A small helical protein that binds a surface built largely of β-strands faces a problem of mixed chemistry. The site here, on a bacterial DUF6265 domain-containing protein, sets aromatic and aliphatic side chains among carboxylates, amides and lysines, with loops at its edges. A partner must cover the nonpolar parts without leaving polar groups buried and unpaired.

The target has the sequence: MKQIFFWFALSLLFACQSKVKPSVTEASKYPELKKTEWLLGAWQKQSAKGILTESWLQLNDSTFIGRSFFVSGGDTLSSESIRLEQRNNKLYYIPTVADQNEGKAITFVKTSMTDSAVIFENPEHDFPQKIEYRFQKPDSLIAEISAIINYSQKSIVFRMGKTK

The starting design, an 81-residue minibinder, is: PMVVSKKEVIERGREIAAFGVSTPEQAESLLELAEEAETNPEALLLLSIMVARHEARGGTLSAEDFAEARREMEEILRRQQ

All structures here are computed, and every effect on binding is inferred from those models without experimental measurement. Each trial makes substitutions in the binder and is compared with the baseline, the best design so far. At the outset, the binder's N-terminal segment runs along the target's strands and adjoining loops, and its third helix lies across the strands.

If the binder is altered by p.Val9Gln, p.Ala52Leu and p.Arg53His, it is predicted to bind far less strongly. Val9 only grazes target Gln100, while Ala52 and Arg53 both rest on target Leu77. The variant has no reliable bound arrangement, so its contacts cannot be read. Crowding by the larger leucine and loss of the arginine's reach are both plausible causes, and the starting design remains the baseline.

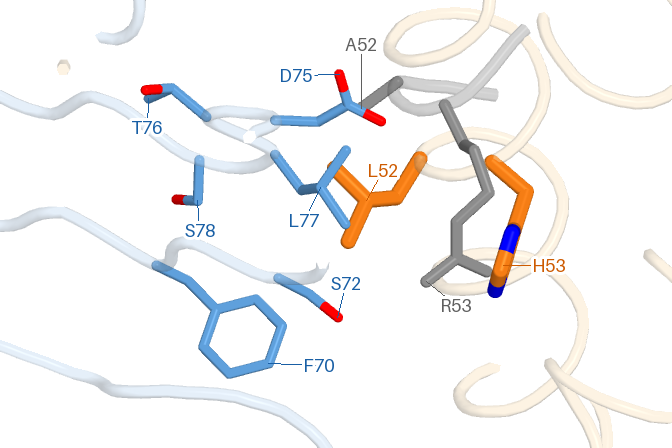
The p.Ala52Leu and p.Arg53His variant is laid onto the earlier pose near target Asp75 and Leu77, with old side chains gray, new ones orange and target residues blue. Throughout, dashed lines are the polar contacts of just the one model drawn; some don't hold up in repeat predictions, and the text doesn't count them.

By the model's reckoning, the p.Pro1Met, p.Ser5Asn and p.Phe19Tyr variant is a stronger binder. Pro1 sits against target Glu54, Tyr133, Ala143 and Phe158. Methionine gives up Tyr133 but also reaches Leu52, Ile145 and Met160, and its backbone hydrogen-bonds to Glu80 and Tyr93. Position 5 keeps its backbone hydrogen bond to target Gln100, and position 19 has no lasting contact in either form. A long, flexible side chain filling a nonpolar pocket is the likeliest explanation, although it is not tested alone. All three substitutions enter the baseline.

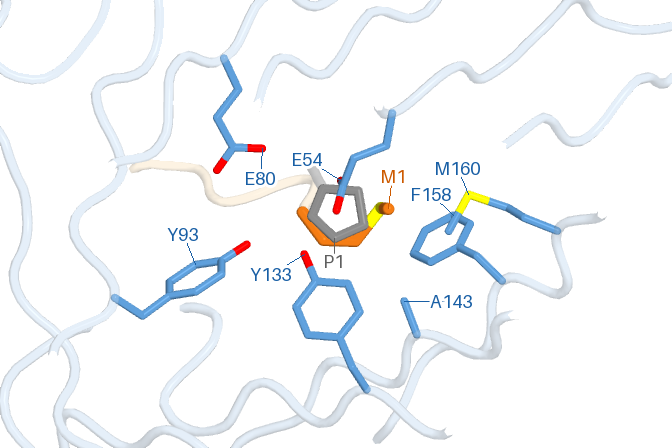
The p.Pro1Met substitution is shown among target Glu54, Glu80, Tyr93, Tyr133, Ala143, Phe158 and Met160.

Toward the target, the variant with p.Glu8Tyr and p.Leu45His is predicted to be a worse binder. Tyrosine lies against target Gln100 and Asn101 but lacks the glutamate's hydrogen bond to the Asn101 backbone. In the third helix, Leu45 presses on target Ile156, which the more polar histidine hardly reaches. The binder's Val4 also loses a backbone hydrogen bond to target Phe127. Either substitution could be responsible, and neither is kept.

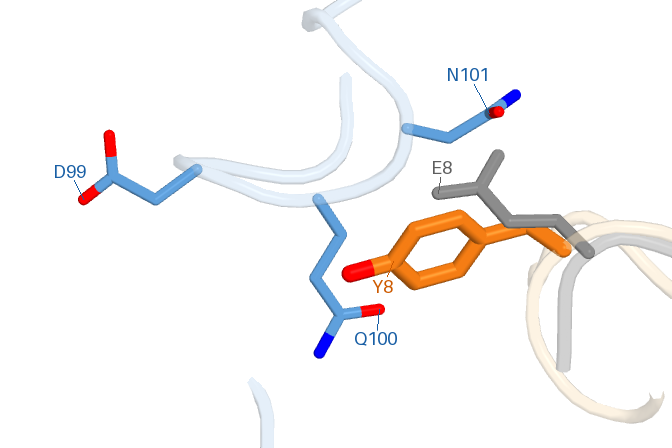
The p.Glu8Tyr substitution is shown beside target Asp99, Gln100 and Asn101.

In the p.Met2Glu and p.Leu44Tyr variant, predicted recognition of the target is far poorer. Met2 lies on target Ser78 and Phe158, with its backbone bonded to Glu80, and Leu44 meets target Phe127. No dependable complex emerges for the variant. A carboxylate near Glu80 may be repelled, and tyrosine may be too large for the leucine's place. The pair is discarded.

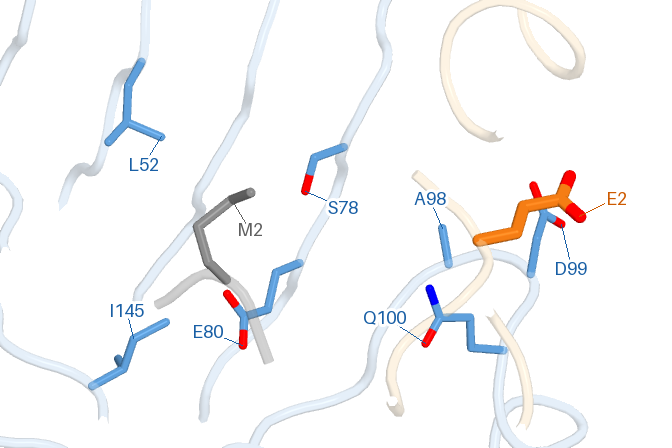
The p.Met2Glu variant is laid onto the earlier pose near target Leu52, Ser78, Glu80 and Ile145.

What p.Val4Leu produces is much weaker predicted binding. Val4 rests on target Phe127 and hydrogen-bonds through its backbone to His125 and Phe127, whereas the leucine variant finds no convincing placement. Valine branches at the β-carbon and favors an extended chain, so adding a carbon and moving the branch outward may disturb both the fit and the backbone pairing. Valine stays.

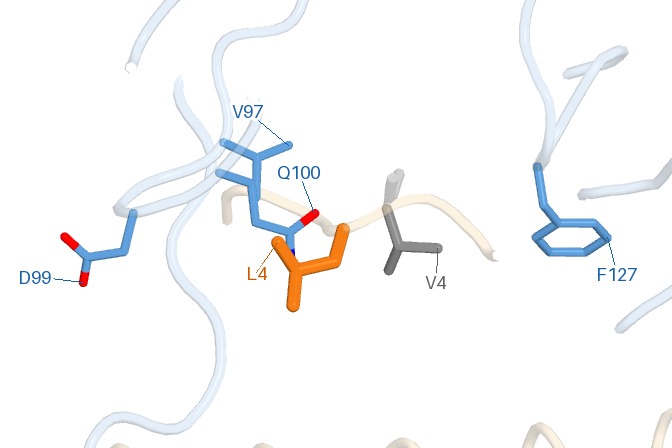
The p.Val4Leu variant is laid onto the earlier pose near target Val97, Asp99, Gln100 and Phe127.

Introducing p.Ile49Phe is expected to raise binding. Isoleucine in the third helix contacts target Phe70, while phenylalanine spans both Phe70 and Leu77. The broad ring probably covers this nonpolar patch more completely. The binder's Arg53 also gains a hydrogen bond to the backbone of target Ser72, and its Val3 gains a backbone hydrogen bond to target Glu80. This variant becomes the baseline.

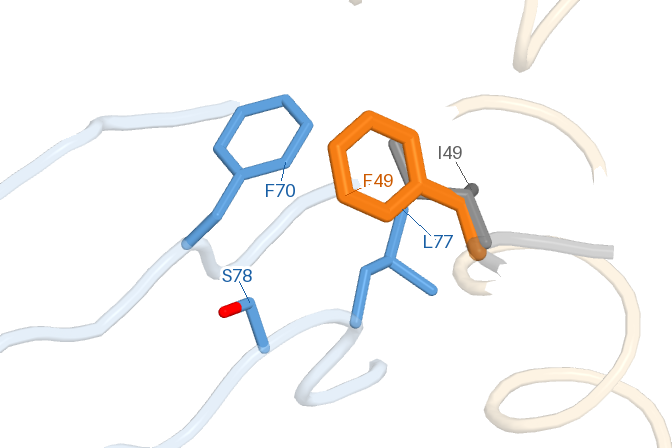
The p.Ile49Phe substitution is shown with target Phe70, Leu77 and Ser78.

If the binder receives p.Glu8His, it is predicted to bind about as strongly. The glutamate's contact with target Gln100 and its hydrogen bond to the Asn101 backbone both disappear, and histidine makes no lasting replacement. These interactions seem to be worth little, perhaps because water competes for them. The baseline is unchanged.

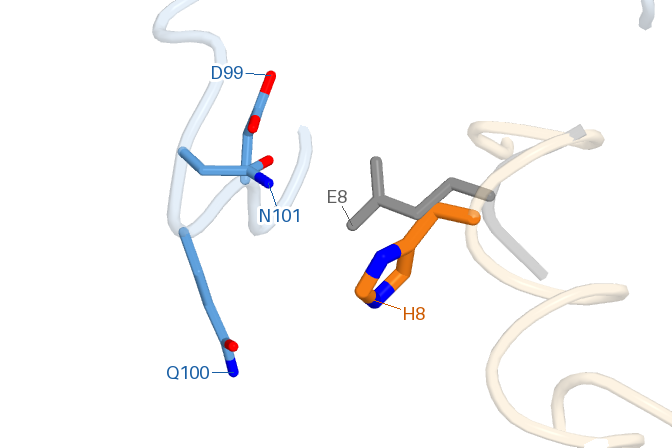
The p.Glu8His substitution is shown near target Asp99, Gln100 and Asn101.

The model rates the p.Glu8Leu and p.Ile76Val variant a weaker binder. Leu8 still touches target Gln100 but has no side-chain group for hydrogen bonding. In the fourth helix, Ile76 contacts target Lys45, Leu52 and Phe70, while the shorter valine meets Phe70 and Phe158. Since the Glu8 hydrogen bond appears dispensable, suspicion falls on the altered packing at position 76, though a cost from leucine is not excluded. Neither is retained.

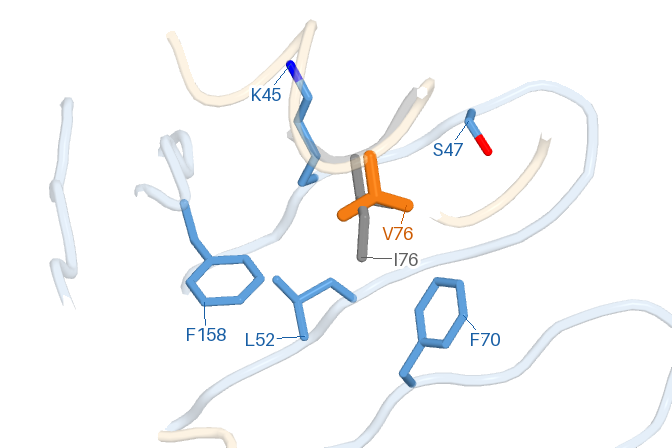
The p.Ile76Val substitution is shown among target Lys45, Ser47, Leu52, Phe70 and Phe158.

As a partner for the target, the p.Arg53Phe variant is predicted to be far worse. Arg53 lies on target Leu77, forms a salt bridge with Asp75 and hydrogen-bonds to the Ser72 backbone. Phenylalanine touches Leu77 and Asp75 but supplies neither polar interaction. The site evidently suits a hydrocarbon stem ending in a charged donor, which may also bear on the earlier loss in the variant containing histidine here. Arginine stays.

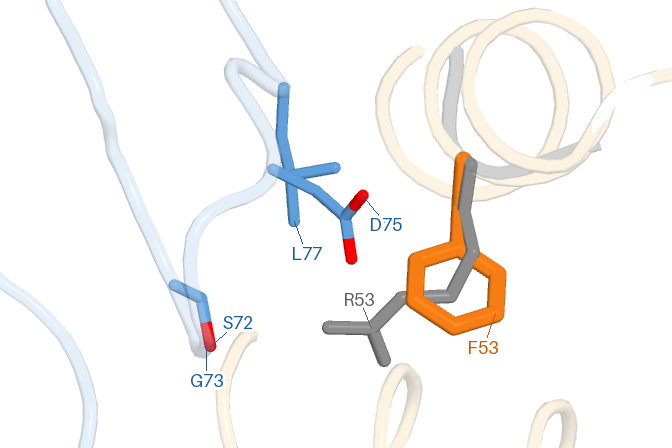
The p.Arg53Phe substitution is shown with target Ser72, Gly73, Asp75 and Leu77.

In the p.Lys6Met and p.Glu55Arg variant, modelled recognition is better. Methionine, like lysine, lies against target Asp126 and bonds to it through the backbone. Glu55 has no persistent contact, but arginine reaches from the third helix to form a salt bridge with target Asp99. Offering a cation to this carboxylate is an attractive explanation, although the two substitutions are not separated. Both join the baseline.

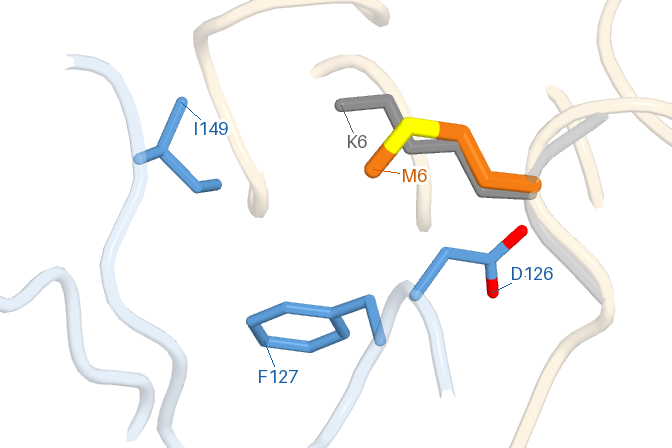
The p.Lys6Met substitution is shown near target Asp126, Phe127 and Ile149.

What p.Ala69Ile produces is essentially unaltered predicted binding. Alanine in the fourth helix just brushes target Leu77, and isoleucine makes no sustained contact. The extra nonpolar bulk apparently finds nothing to cover, and it is not adopted.

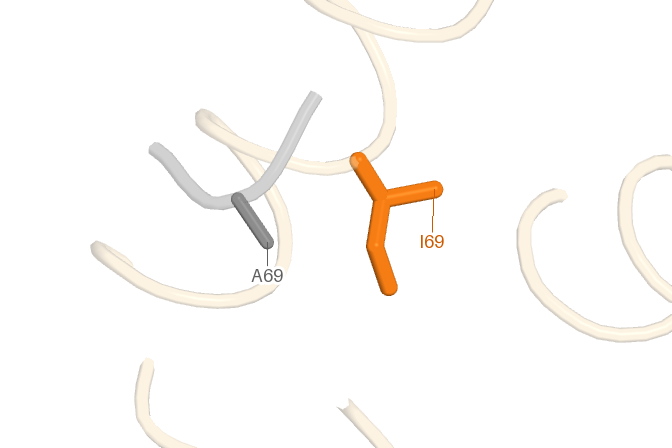
The p.Ala69Ile substitution is shown with the old binder laid onto the new pose and no target residue close enough to draw.

Introducing p.Glu72Tyr is expected to leave binding intact. Glu72 hydrogen-bonds to target Ser47 and to the backbone of Lys49 and Gly50, while tyrosine merely leans on Lys49. The binder's Glu75 gains a salt bridge to that lysine, which may offset the loss. The baseline keeps glutamate.

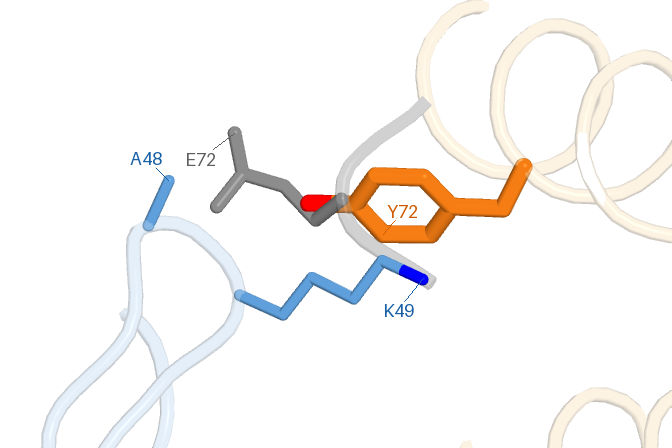
The p.Glu72Tyr substitution is shown beside target Ala48 and Lys49, with the old binder laid onto the new pose.

If the binder takes p.Met2Arg together with the reversions p.Asn5Ser and p.Met6Lys, it is predicted to bind far less strongly. Arginine keeps the methionine's contacts and adds a hydrogen bond to target Ser78, and positions 5 and 6 keep theirs. However, the binder's Val3 loses contact with target Val97 and His125, and its Val4 no longer rests on target Phe127. This suggests a less well seated N-terminal segment, and the set is discarded.

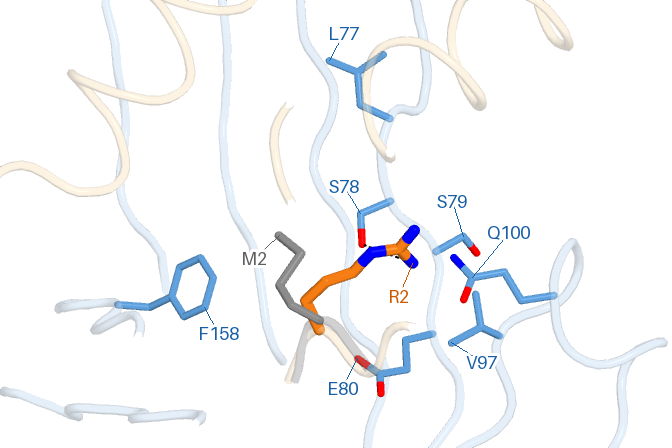
The p.Met2Arg substitution is shown among target Ser78, Glu80, Val97, Gln100 and Phe158.

According to the model, the p.Glu8Lys variant is about as good a binder as the baseline. Like histidine, lysine gives up the contacts with target Gln100 and Asn101. That even a charge reversal is tolerated suggests the glutamate contributes little. The baseline stands.

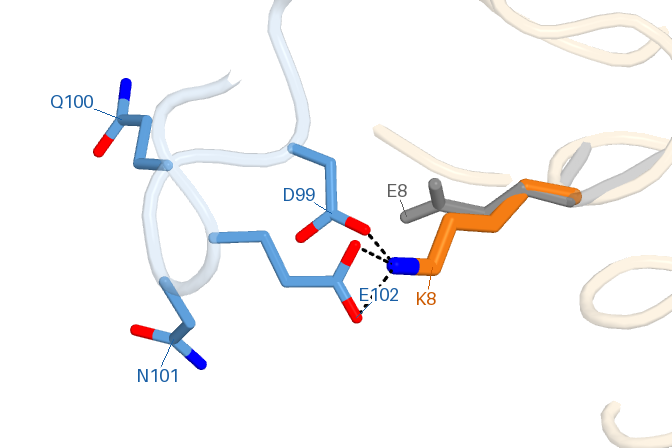
The p.Glu8Lys substitution is shown near target Asp99, Gln100, Asn101 and Glu102.

Toward the target, the variant with p.Met2Arg alone is predicted to be a worse binder. Arginine hydrogen-bonds to target Ser78 and keeps the backbone bond to Glu80, but here loses Phe158. A charged group seems a poor exchange for methionine's nonpolar contact, consistent with the earlier glutamate variant. The loss is smaller than with the reversions included, hinting that Asn5, Met6 or both are useful. Methionine stays.

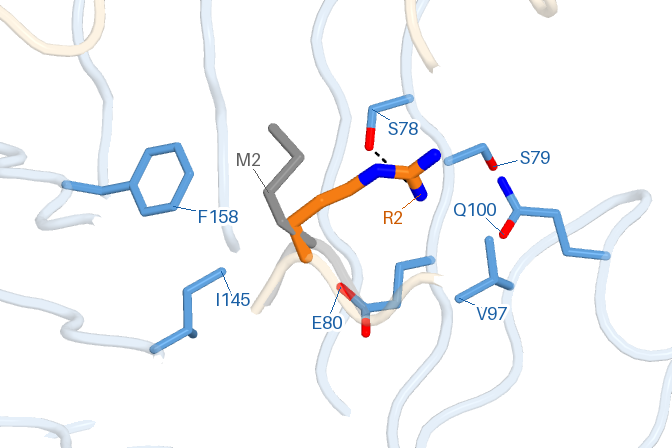
The p.Met2Arg substitution is shown with target Ser78, Glu80, Ile145 and Phe158.

In the p.Val9Pro variant, predicted recognition is intact. Both residues only skim target Gln100. Proline usually disrupts a helix, but is perhaps tolerated this near the start of one. Several N-terminal contacts shift without a net effect, and the substitution is not carried forward.

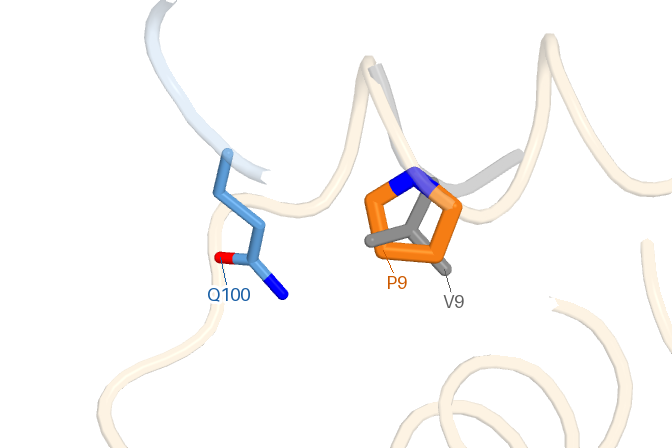
The p.Val9Pro substitution is shown beside target Gln100.

What p.Leu45Val and p.Glu72Gln produce together is much the same predicted binding. Leu45 contacts target Ile156 and Phe158, whereas valine scarcely reaches Ile156. Glutamine stays against target Lys49 but loses the glutamate's hydrogen bonds. The contacts do not explain why these losses cost so little. The baseline is retained.

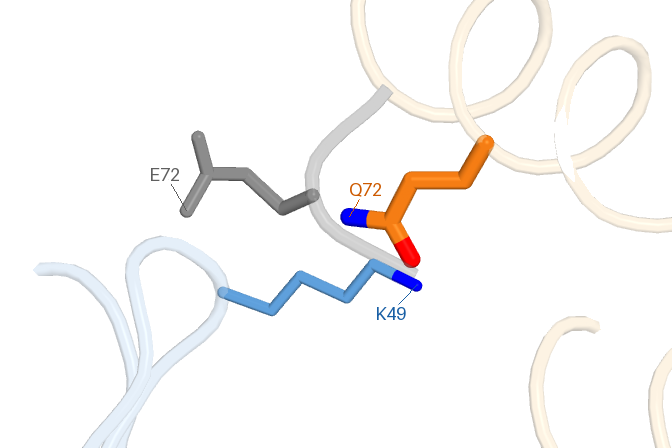
The p.Glu72Gln substitution is shown beside target Lys49, with the old binder laid onto the new pose.

Introducing p.Thr39Ile and p.Glu75Gln is expected to leave binding about where it is. Either residue at position 39 only grazes target Ile149, Asn150 and Lys154. Glu75 touches target Ser47 and hydrogen-bonds to the Ala48 backbone, while glutamine keeps just a faint contact with Lys49. Both positions appear peripheral, and neither substitution is kept.

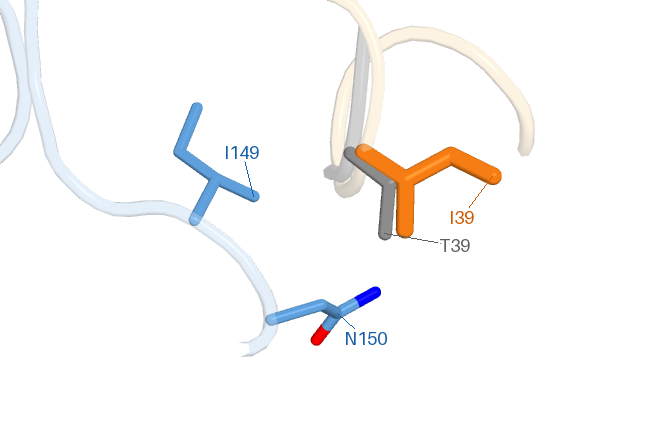
The p.Thr39Ile substitution is shown near target Ile149 and Asn150.

The best design therefore carries p.Pro1Met, p.Ser5Asn, p.Lys6Met, p.Phe19Tyr, p.Ile49Phe and p.Glu55Arg. It has a confidently modelled interface and is predicted to bind far better than the starting design.

Its sequence is: MMVVNMKEVIERGREIAAYGVSTPEQAESLLELAEEAETNPEALLLLSFMVARHRARGGTLSAEDFAEARREMEEILRRQQ

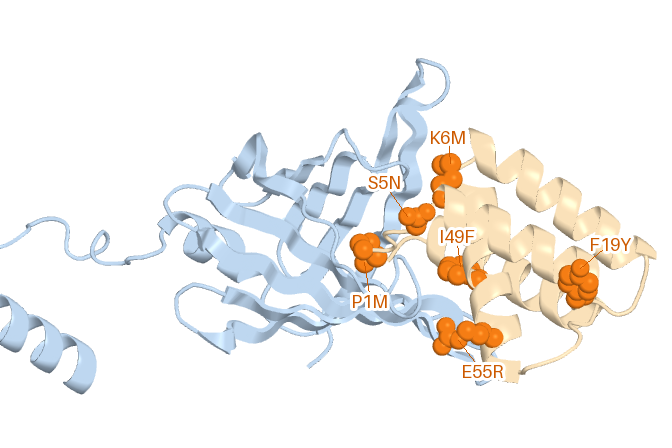
The whole final complex is shown with the target pale blue, the binder pale orange and the side chains that differ from the start as orange spheres.

For this target, the predictions favor a closely fitted, nonpolar N-terminal segment held by backbone hydrogen bonds to target Glu80, Tyr93, His125 and Phe127. The binder's Met1 reaches into the pocket around target Ala143, Ile145, Phe158 and Met160, its Met2 covers target Phe158, and its Val3 and Val4 lie against the neighboring strand and loop residues. On the helices, the models favor an aromatic ring at position 49 over target Phe70 and Leu77, and arginine at 53 for target Asp75 and Ser72. With less certainty, they support arginine at 55 facing target Asp99 and isoleucine at 76 against target Leu52 and Phe70.

Binder positions 9, 39, 69, 72 and 75 accept some change without predicted gain, as do position 8 with histidine or lysine and position 45 with valine. The changes to avoid are a charge at position 2, leucine in place of Val4, and a nonpolar ring in place of Arg53.